# Tuning a nanobody against plastocyanin

The target is a plastocyanin from Rhodobacterales, a member of a family of small copper proteins that carry electrons. The site of interest combines a β-strand with neighbouring loops, offering backbone hydrogen bonds, hydrophobic side chains and several charged groups.

Target sequence: MFTRRNLLKTALMLPALSFLRPSAAEAAEHKVRMQSMRFSPVTLTIKAGDSVVFENRGPMEHTATAKDKSWDTGNLRKGKSATITFPNKGTFKYDCRWHSAMQGTIIVE

Starting nanobody sequence: QLQLVESGGGLVQAGGSMRLSCAASRNINNYYMGWHRQAPGKQRELVAKISNAAIIYADSVKGRFTISRDNTKNTVYLQMNSLKVEDTAVYYCAAQDFTGDRPYWGQGTQVTVSS

In silico complex, binder last:
Amino acid sequence: MFTRRNLLKTALMLPALSFLRPSAAEAAEHKVRMQSMRFSPVTLTIKAGDSVVFENRGPMEHTATAKDKSWDTGNLRKGKSATITFPNKGTFKYDCRWHSAMQGTIIVE
Amino acid sequence: QLQLVESGGGLVQAGGSMRLSCAASRNINNYYMGWHRQAPGKQRELVAKISNAAIIYADSVKGRFTISRDNTKNTVYLQMNSLKVEDTAVYYCAAQDFTGDRPYWGQGTQVTVSS
Repeated sequence: MFTRRNLLKTALMLPALSFLRPSAAEAAEHKVRMQSMRFSPVTLTIKAGDSVVFENRGPMEHTATAKDKSWDTGNLRKGKSATITFPNKGTFKYDCRWHSAMQGTIIVE
Repeated sequence: QLQLVESGGGLVQAGGSMRLSCAASRNINNYYMGWHRQAPGKQRELVAKISNAAIIYADSVKGRFTISRDNTKNTVYLQMNSLKVEDTAVYYCAAQDFTGDRPYWGQGTQVTVSS
């Protein structure tokens, strides 16, 4: 009767942990429309690693430019878009370089 | 003032991979770092840019190329996967401070993708 030895202490860790690893989300892509001198939505919450497509749906040229200048879409003519990936958590206030009253916020969680 | 030195270019078969490195002579924390390329007879175009806040890719390389940075080594990397003949170009490292003034450029490294 040598089978009383607990194997539980040595073998229980490995198989159970593999199914608990969250399926880390594939990075999501979100859209901000630029029209009528506004960003829509004005505030967008995303997860770290997600991307935002800034699409100009209006007739006037626009940018989405971080207030601290750490990112910028460049100038977007009618119908043009640009994609920005946000790898790190933070709150990023931005505006249009041409229209400073046009304001937005990206919240990265 | 800021010097950029690219390395890692060369010849690779289509479908292959290559990694470019760009070593900066100074701290890069306050720079928008990037890679641009110029194919024969074409204008220099953005490939990828990175700051501490954001990453941008050109549409033609999205999903195939990955830009990363190591601020402790003052180095930026471009991992290029699933290479195509159309990726053949001279690749330049660039650094631009957040004011948007004149960028600093490296001398470039040739990447050639053969079929």

Residues are numbered sequentially along each chain, without an antibody numbering scheme. All structures and shifts in binding described here are computed from predicted interfaces, and none is measured.

At the start, the binder's CDR2 makes most of the contacts. Its S51 hydrogen-bonds to the backbone of target S70, N52 forms a backbone hydrogen bond with target N88, and I55 pairs backbones with target T85 while touching target P87. Binder A53, A54 and I56 lie against target F92, W71 and I84, respectively. Elsewhere in the binder, Y32 of CDR1 meets target W71, F98 of CDR3 meets target S70, and framework K62 forms a salt bridge with target E29.

Each step changes the running best, which is initially the starting nanobody.

## Step 1: N52S/F98H

What happens when a CDR2 asparagine shrinks to serine and a CDR3 phenylalanine becomes histidine?

Prediction: The variant is predicted to bind worse, so the starting design stays. N52 bonds to target N88 and F98 touches target S70 beforehand, but the variant cannot be placed reliably. Its contacts are therefore unknown, and either change could be responsible.

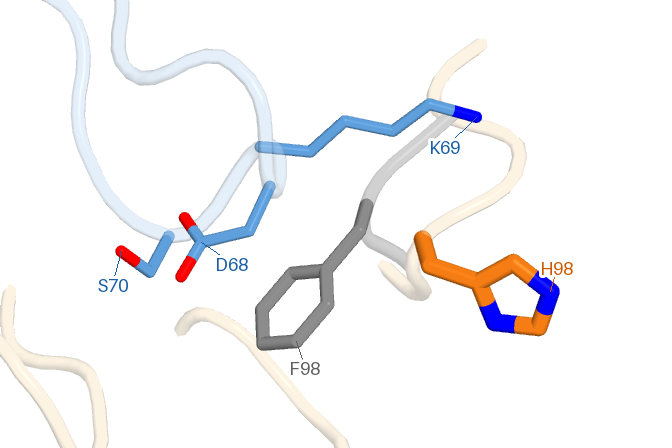
F98H is shown near target D68, K69 and S70, with the old side chain gray, the new one orange and target residues blue. Dashes in these pictures mark polar contacts in a single prediction; the discussion ignores those that don't recur across predictions.

## Step 2: G100D

Does replacing a CDR3 glycine with aspartate matter?

Prediction: Predicted affinity stays about the same, and G100 is retained. Neither residue makes a lasting contact with the target, which probably explains why the added charge has so little effect.

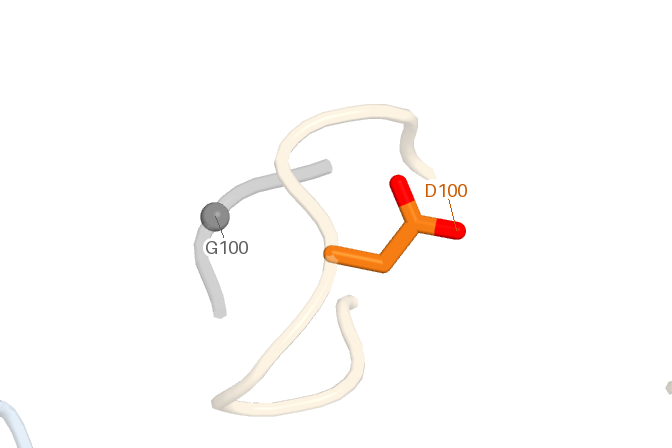
G100D is shown with the old binder laid onto the new pose and no target residue close enough to draw.

## Step 3: S51T/I56A

How does CDR2 respond to one larger and one smaller side chain?

Prediction: The modelled interface deteriorates, and both changes are dropped. S51 originally bonds to the backbone of target S70 and I56 rests against target I84, whereas the variant has no dependable pose. Alanine may give up hydrophobic contact, or threonine's extra methyl may crowd the loop.

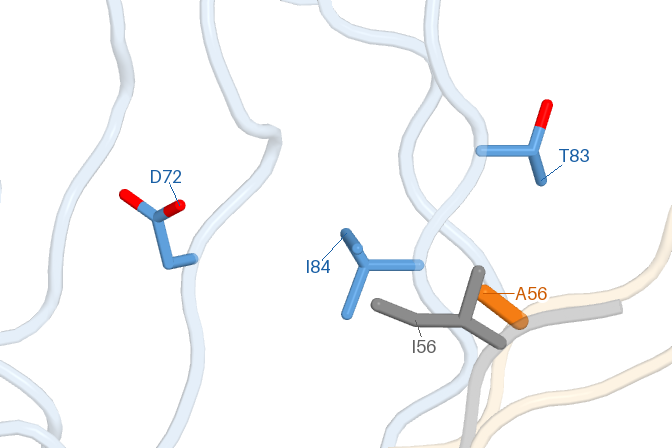
I56A is shown beside target D72, T83 and I84.

## Step 4: Y32T

What follows from exchanging this CDR1 tyrosine for threonine?

Prediction: Predicted affinity falls, so Y32 stays. Its ring lies against target W71, and with threonine no convincing binding arrangement emerges. A short, polar side chain may supply too little nonpolar surface here.

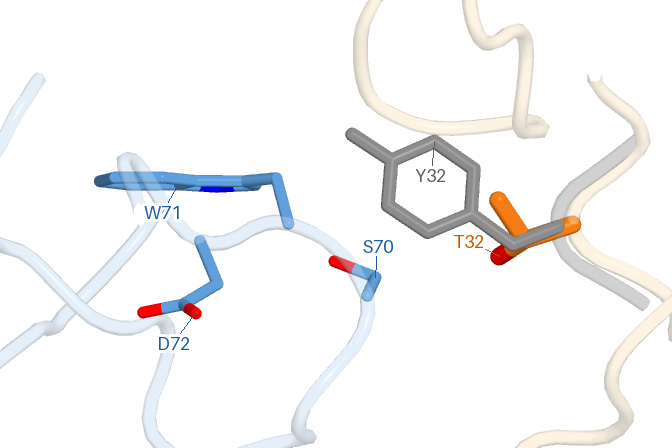
Y32T appears with target S70, W71 and D72.

## Step 5: N52Y

How does a tyrosine fare in place of the CDR2 asparagine?

Prediction: The modelled interface improves, and N52Y enters the running best. The backbone hydrogen bond with target N88 survives, while the tyrosine adds a hydrogen bond to target D68 and contact with target S70. Its long ring and terminal hydroxyl apparently reach a loop that asparagine does not.

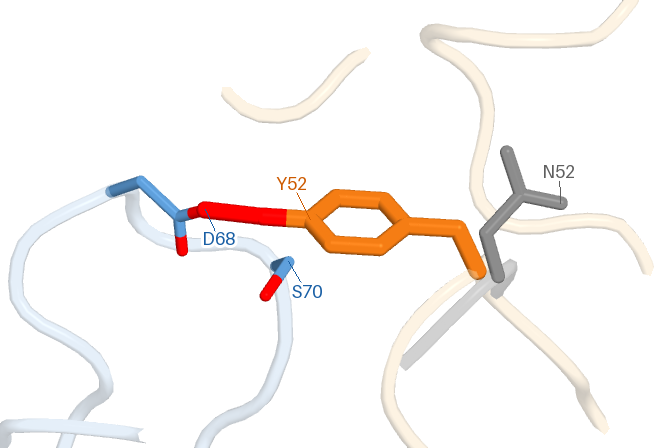
N52Y is shown next to target D68 and S70.

## Step 6: Y32F

What is the effect of removing the hydroxyl from binder Y32?

Prediction: The two designs come out roughly level in the prediction, and tyrosine is kept. In this background both rings touch target S70 and W71, suggesting that the hydroxyl contributes little.

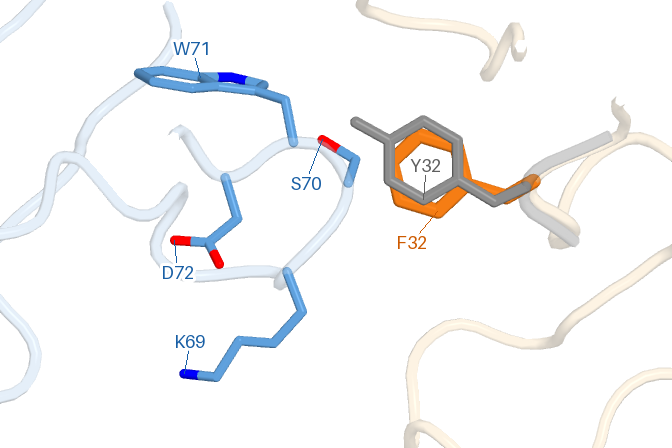
Y32F is drawn with target K69, S70, W71 and D72.

## Step 7: F98L

How does leucine compare with phenylalanine in CDR3?

Prediction: Predicted binding hardly moves, and F98 remains. Phenylalanine rests on target S70, whereas leucine only grazes target K69 and S70. Binder Y32 also loses its contact with target S70. These particular contacts seem to carry little weight.

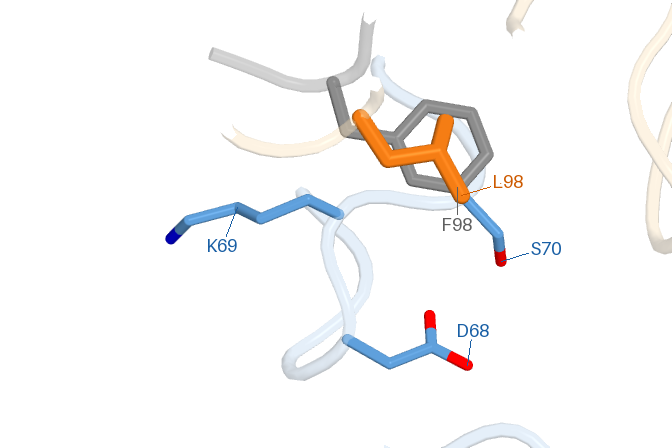
F98L appears beside target D68, K69 and S70.

## Step 8: Y52R/I55V

What do an arginine and a valine do in CDR2?

Prediction: Predicted affinity falls sharply, and neither change is kept. In the running best, Y52 engages target D68, S70 and N88, while I55 engages target T85 and P87. The variant yields no trustworthy pose. Arginine might look a natural partner for target D68, but it lacks tyrosine's ring, and valine offers target P87 less surface. Either loss could matter.

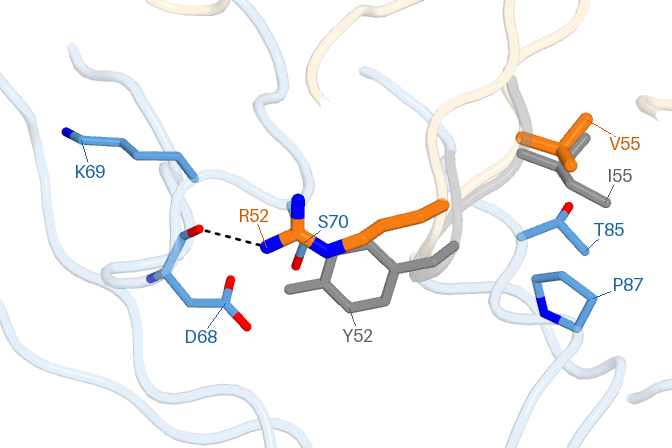
Y52R/I55V is shown with target D68, K69, S70, T85 and P87.

## Step 9: I56M

What happens when a branched CDR2 side chain gives way to methionine?

Prediction: Predicted affinity increases, and I56M joins N52Y in the running best. Both residues touch target I84, and binder Y32 loses its contact with target S70, so the contacts do not explain the gain. The longer, more flexible methionine may simply fit this surface more comfortably.

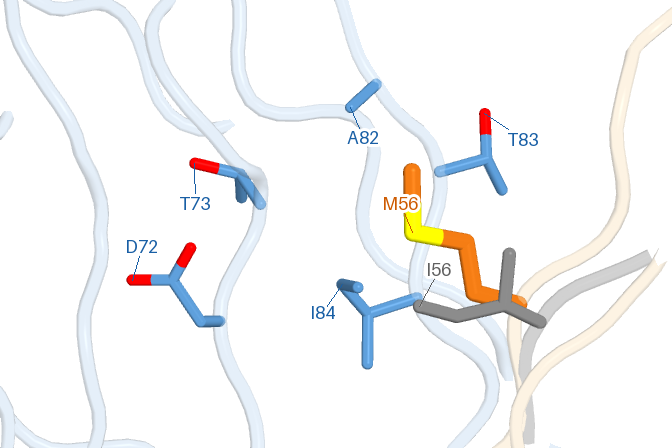
I56M is drawn near target D72, T73, A82, T83 and I84.

## Step 10: T99S

Does removing a methyl group from this CDR3 threonine make a difference?

Prediction: The modelled interface is about as good as before, and T99 stays. Neither residue holds a steady contact with the target in this pose, so the methyl probably has little to act on.

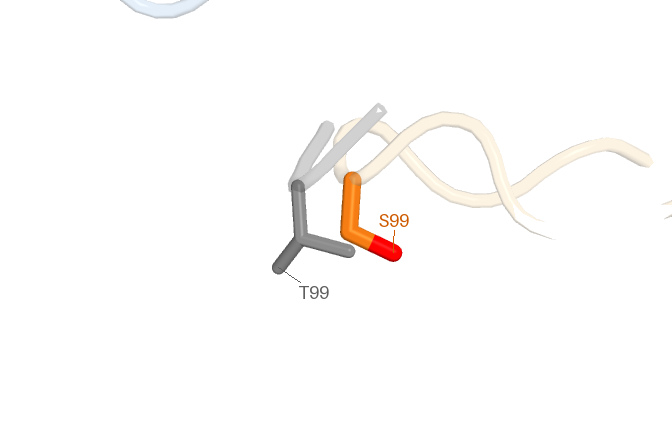
T99S is shown with no target residue near enough to draw.

## Step 11: Y52S

How does serine at binder position 52 fare as a single change?

Prediction: It comes out behind in the prediction, and Y52 is retained. Serine preserves the backbone hydrogen bond with target N88 but loses the bond to target D68 and the contact with target S70. This suggests that the tyrosine side chain adds something the backbone cannot supply.

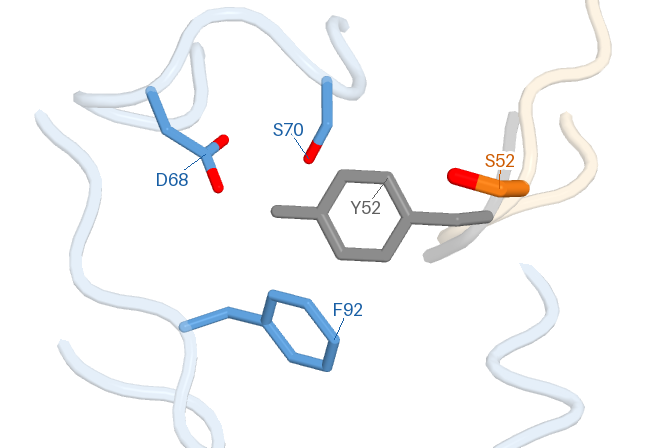
Y52S appears with target D68, S70 and F92.

## Step 12: Y32I/D97L

What comes of placing aliphatic side chains in both CDR1 and CDR3?

Prediction: Predicted affinity rises greatly, and the running best now carries Y32I/N52Y/I56M/D97L. Where Y32 touches target W71, I32 touches target S70. Binder position 97 has no persistent target contact as either aspartate or leucine.

The surrounding contacts also shift. Binder T99 gains a backbone-to-backbone hydrogen bond with target K69 and leans on target D72. Binder Y52 leaves target D68 and S70 to lie against target N88, and binder F98 leaves target S70. A smaller residue at 32, the loss of charge at 97, or both may let CDR3 settle along the target loop. Neither change can take the credit alone.

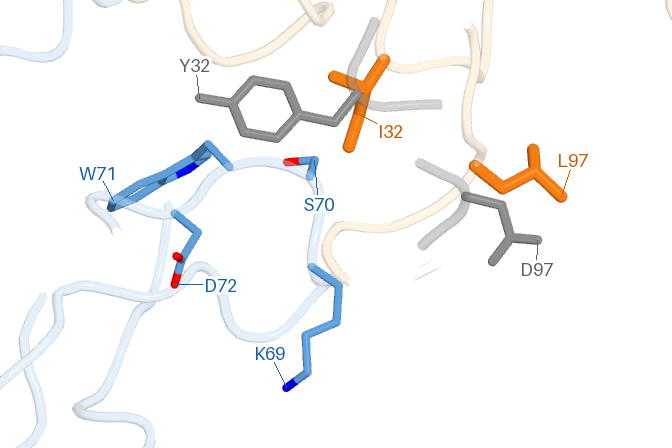
Y32I/D97L is shown with target K69, S70, W71 and D72.

## Step 13: Y52N/M56I

What if CDR2 returns to its starting sequence in this new setting?

Prediction: Predicted affinity decreases, so Y52 and M56 stay. Asparagine keeps the backbone bond with target N88 but lacks tyrosine's packing against it. Isoleucine touches only target I84, while methionine now spans target T73 and I84. The longer side chains plausibly cover more surface, though their shares cannot be separated.

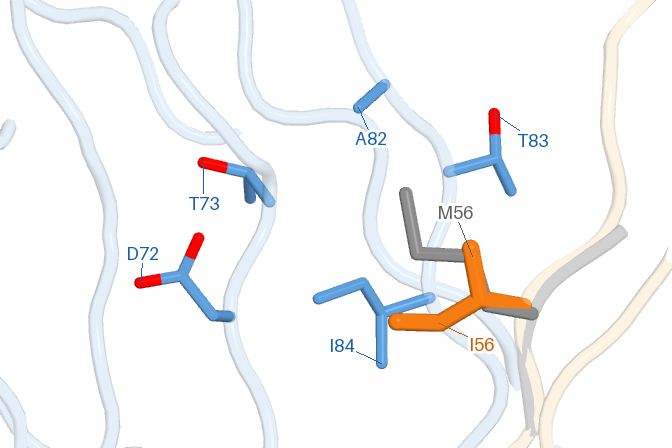
M56I is drawn beside target D72, T73, A82, T83 and I84.

## Step 14: S51F/A54I

How does the design respond when two small CDR2 residues become bulky and hydrophobic?

Prediction: It is predicted to bind far worse, and the pair is discarded. Binder S51 bonds to the backbone of target S70 and binder A54 sits against target W71, but no reliable pose is found once they are replaced. Crowding is a plausible cause, and phenylalanine also lacks serine's hydrogen-bonding hydroxyl.

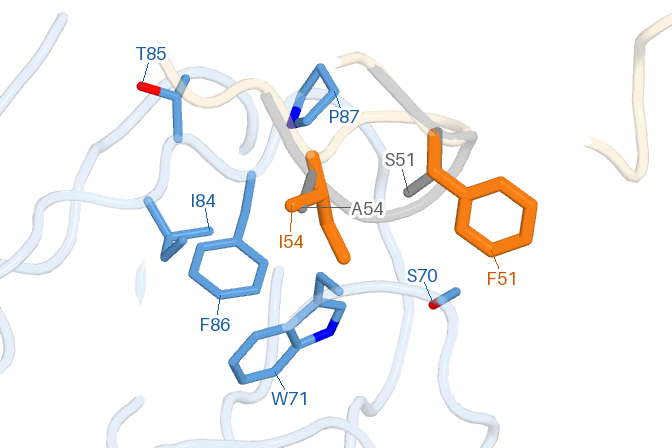
S51F/A54I is shown with the variant laid onto the earlier design's pose, near target S70, W71 and I84 through P87.

## Step 15: Y52M/T99D

What results from methionine in CDR2 together with aspartate in CDR3?

Prediction: The modelled interface deteriorates markedly, leaving the running best unchanged. Both backbone hydrogen bonds persist, but M52 loses tyrosine's packing against target N88, and D99 loses threonine's against target K69 and D72. Aspartate may also be repelled by target D72, despite the nearby lysine. Backbone bonds alone appear insufficient.

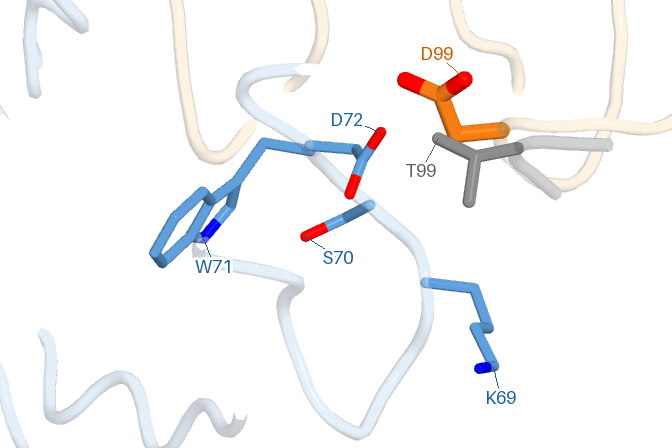
T99D appears next to target K69, S70, W71 and D72.

## Step 16: A54Y/M56L

How do tyrosine and leucine fare at these CDR2 positions?

Prediction: The pair comes out far behind in the prediction and is dropped. Y54 touches target S70, W71 and I84, where alanine meets only W71, while L56 keeps target I84 but misses target T73. Binder S51 also loses its bond to target S70, and binder I55 its contact with target P87. The large ring may wedge CDR2 out of position, although leucine could share the blame.

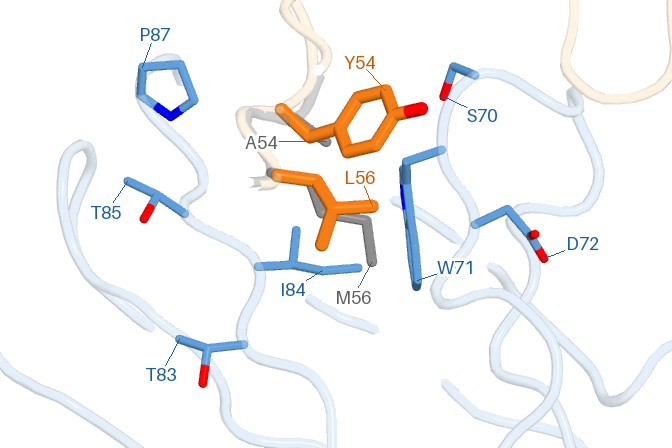
A54Y/M56L is shown among target residues including S70, W71, I84 and P87.

## Step 17: S51G/I55L

What happens with glycine in place of serine and leucine in place of isoleucine?

Prediction: This design is predicted to bind worse, so S51 and I55 remain. Glycine loses the hydrogen bond to target S70. Leucine maintains backbone pairing with target T85 but no longer touches target P87. The missing hydroxyl, the altered branching or both may account for the decline.

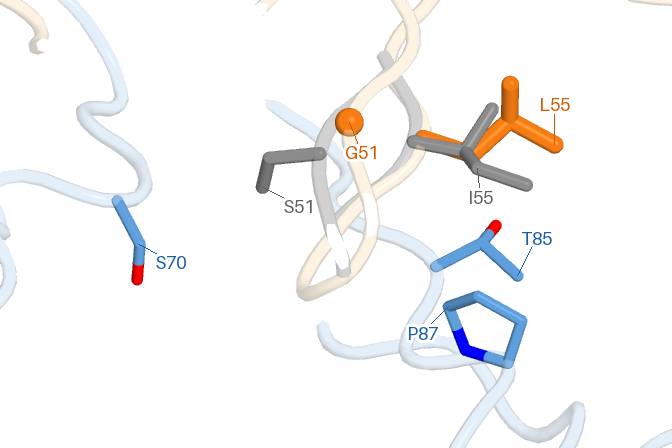
S51G/I55L is drawn with target S70, T85 and P87.

## Step 18: I32Y/F98Y

What is the effect of tyrosines at binder positions 32 and 98?

Prediction: Predicted affinity decreases steeply, and neither is adopted. Y32 touches target W71 as well as S70, and position 98 shifts from target K69 to S70. Binder Y52 regains its bond to target D68 but stops packing against target N88. Binder M56 loses target T73, and binder T99 loses its backbone bond with target K69. Much of the step 12 arrangement is undone, and the added contacts apparently do not compensate.

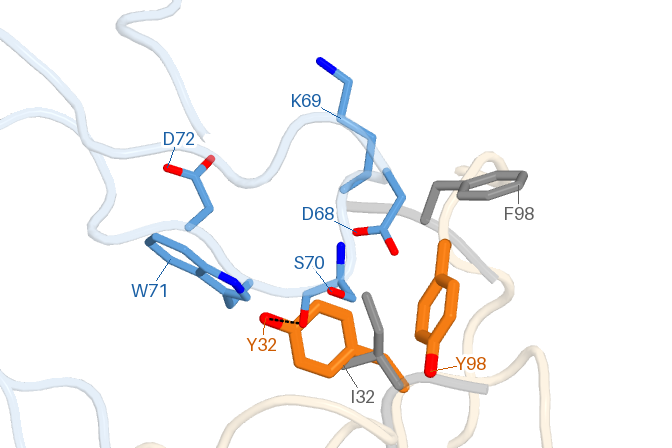
I32Y/F98Y appears beside target D68 through D72.

## Step 19: I32Y/Y52N

What if binder positions 32 and 52 revert while M56 and L97 stay?

Prediction: The variant is predicted to bind much worse, and the running best stands. Position 32 trades target S70 for W71, N52 keeps only the backbone bond with target N88, and binder I55 loses target P87. Salt bridges form from binder K49 to target D72 and from binder K62 to target E29, yet do not offset the losses. L97 seems unable to sustain the predicted gain without I32, Y52 or both.

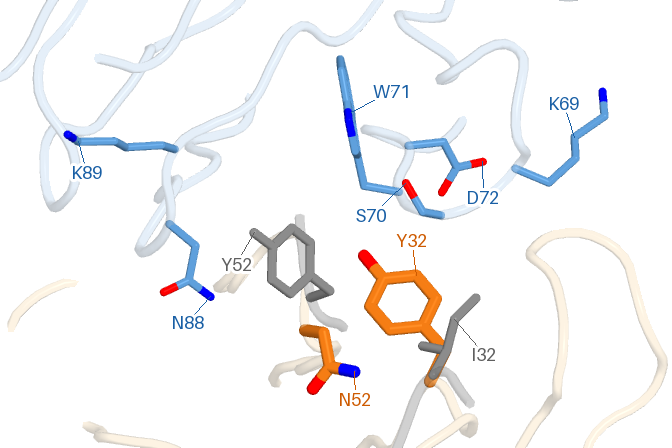
I32Y/Y52N is shown with target K69 through D72, N88 and K89.

## The resulting design: Y32I/N52Y/I56M/D97L

The overall best is the design from step 12. It comes out far ahead of the starting nanobody in the prediction, and its interface is modelled with confidence.

Final sequence: QLQLVESGGGLVQAGGSMRLSCAASRNINNYIMGWHRQAPGKQRELVAKISYAAIMYADSVKGRFTISRDNTKNTVYLQMNSLKVEDTAVYYCAAQLFTGDRPYWGQGTQVTVSS

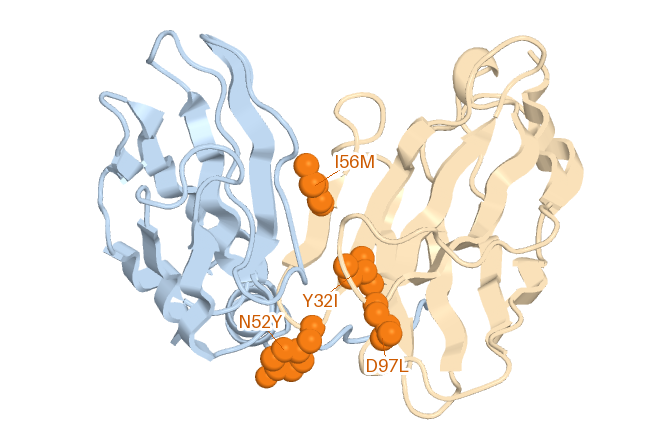
The whole final complex is shown with the target pale blue, the binder pale orange and the side chains that differ from the start as orange spheres.

## What this target wants from a binder

The predictions favor an interface carried by CDR2, with backbone hydrogen bonds from binder position 55 to target T85 and from 52 to target N88. Around these, they favor serine at 51 to bond with target S70, small alanines at 53 and 54 against target F92 and W71, and isoleucine at 55 against target P87. Position 53 is never varied, and the evidence for 51, 54 and 55 comes from paired changes. The clearest support, from single changes, is for tyrosine at 52 and for a flexible, hydrophobic methionine at 56 beside target I84.

Outside CDR2, the predictions favor aliphatic I32 and L97 together. In that setting, binder T99 pairs its backbone with target K69 and lies against target D72.

They disfavor designs that put bulk at binder 51 or 54, shorten 52 or 56, place threonine at 32, restore tyrosine there alongside L97, or bring aspartate to 99. Many of these changes are tested only in pairs, so their individual costs are uncertain. Extra contacts and salt bridges do not raise predicted affinity in the variants that also disturb the fit of CDR2 or CDR3.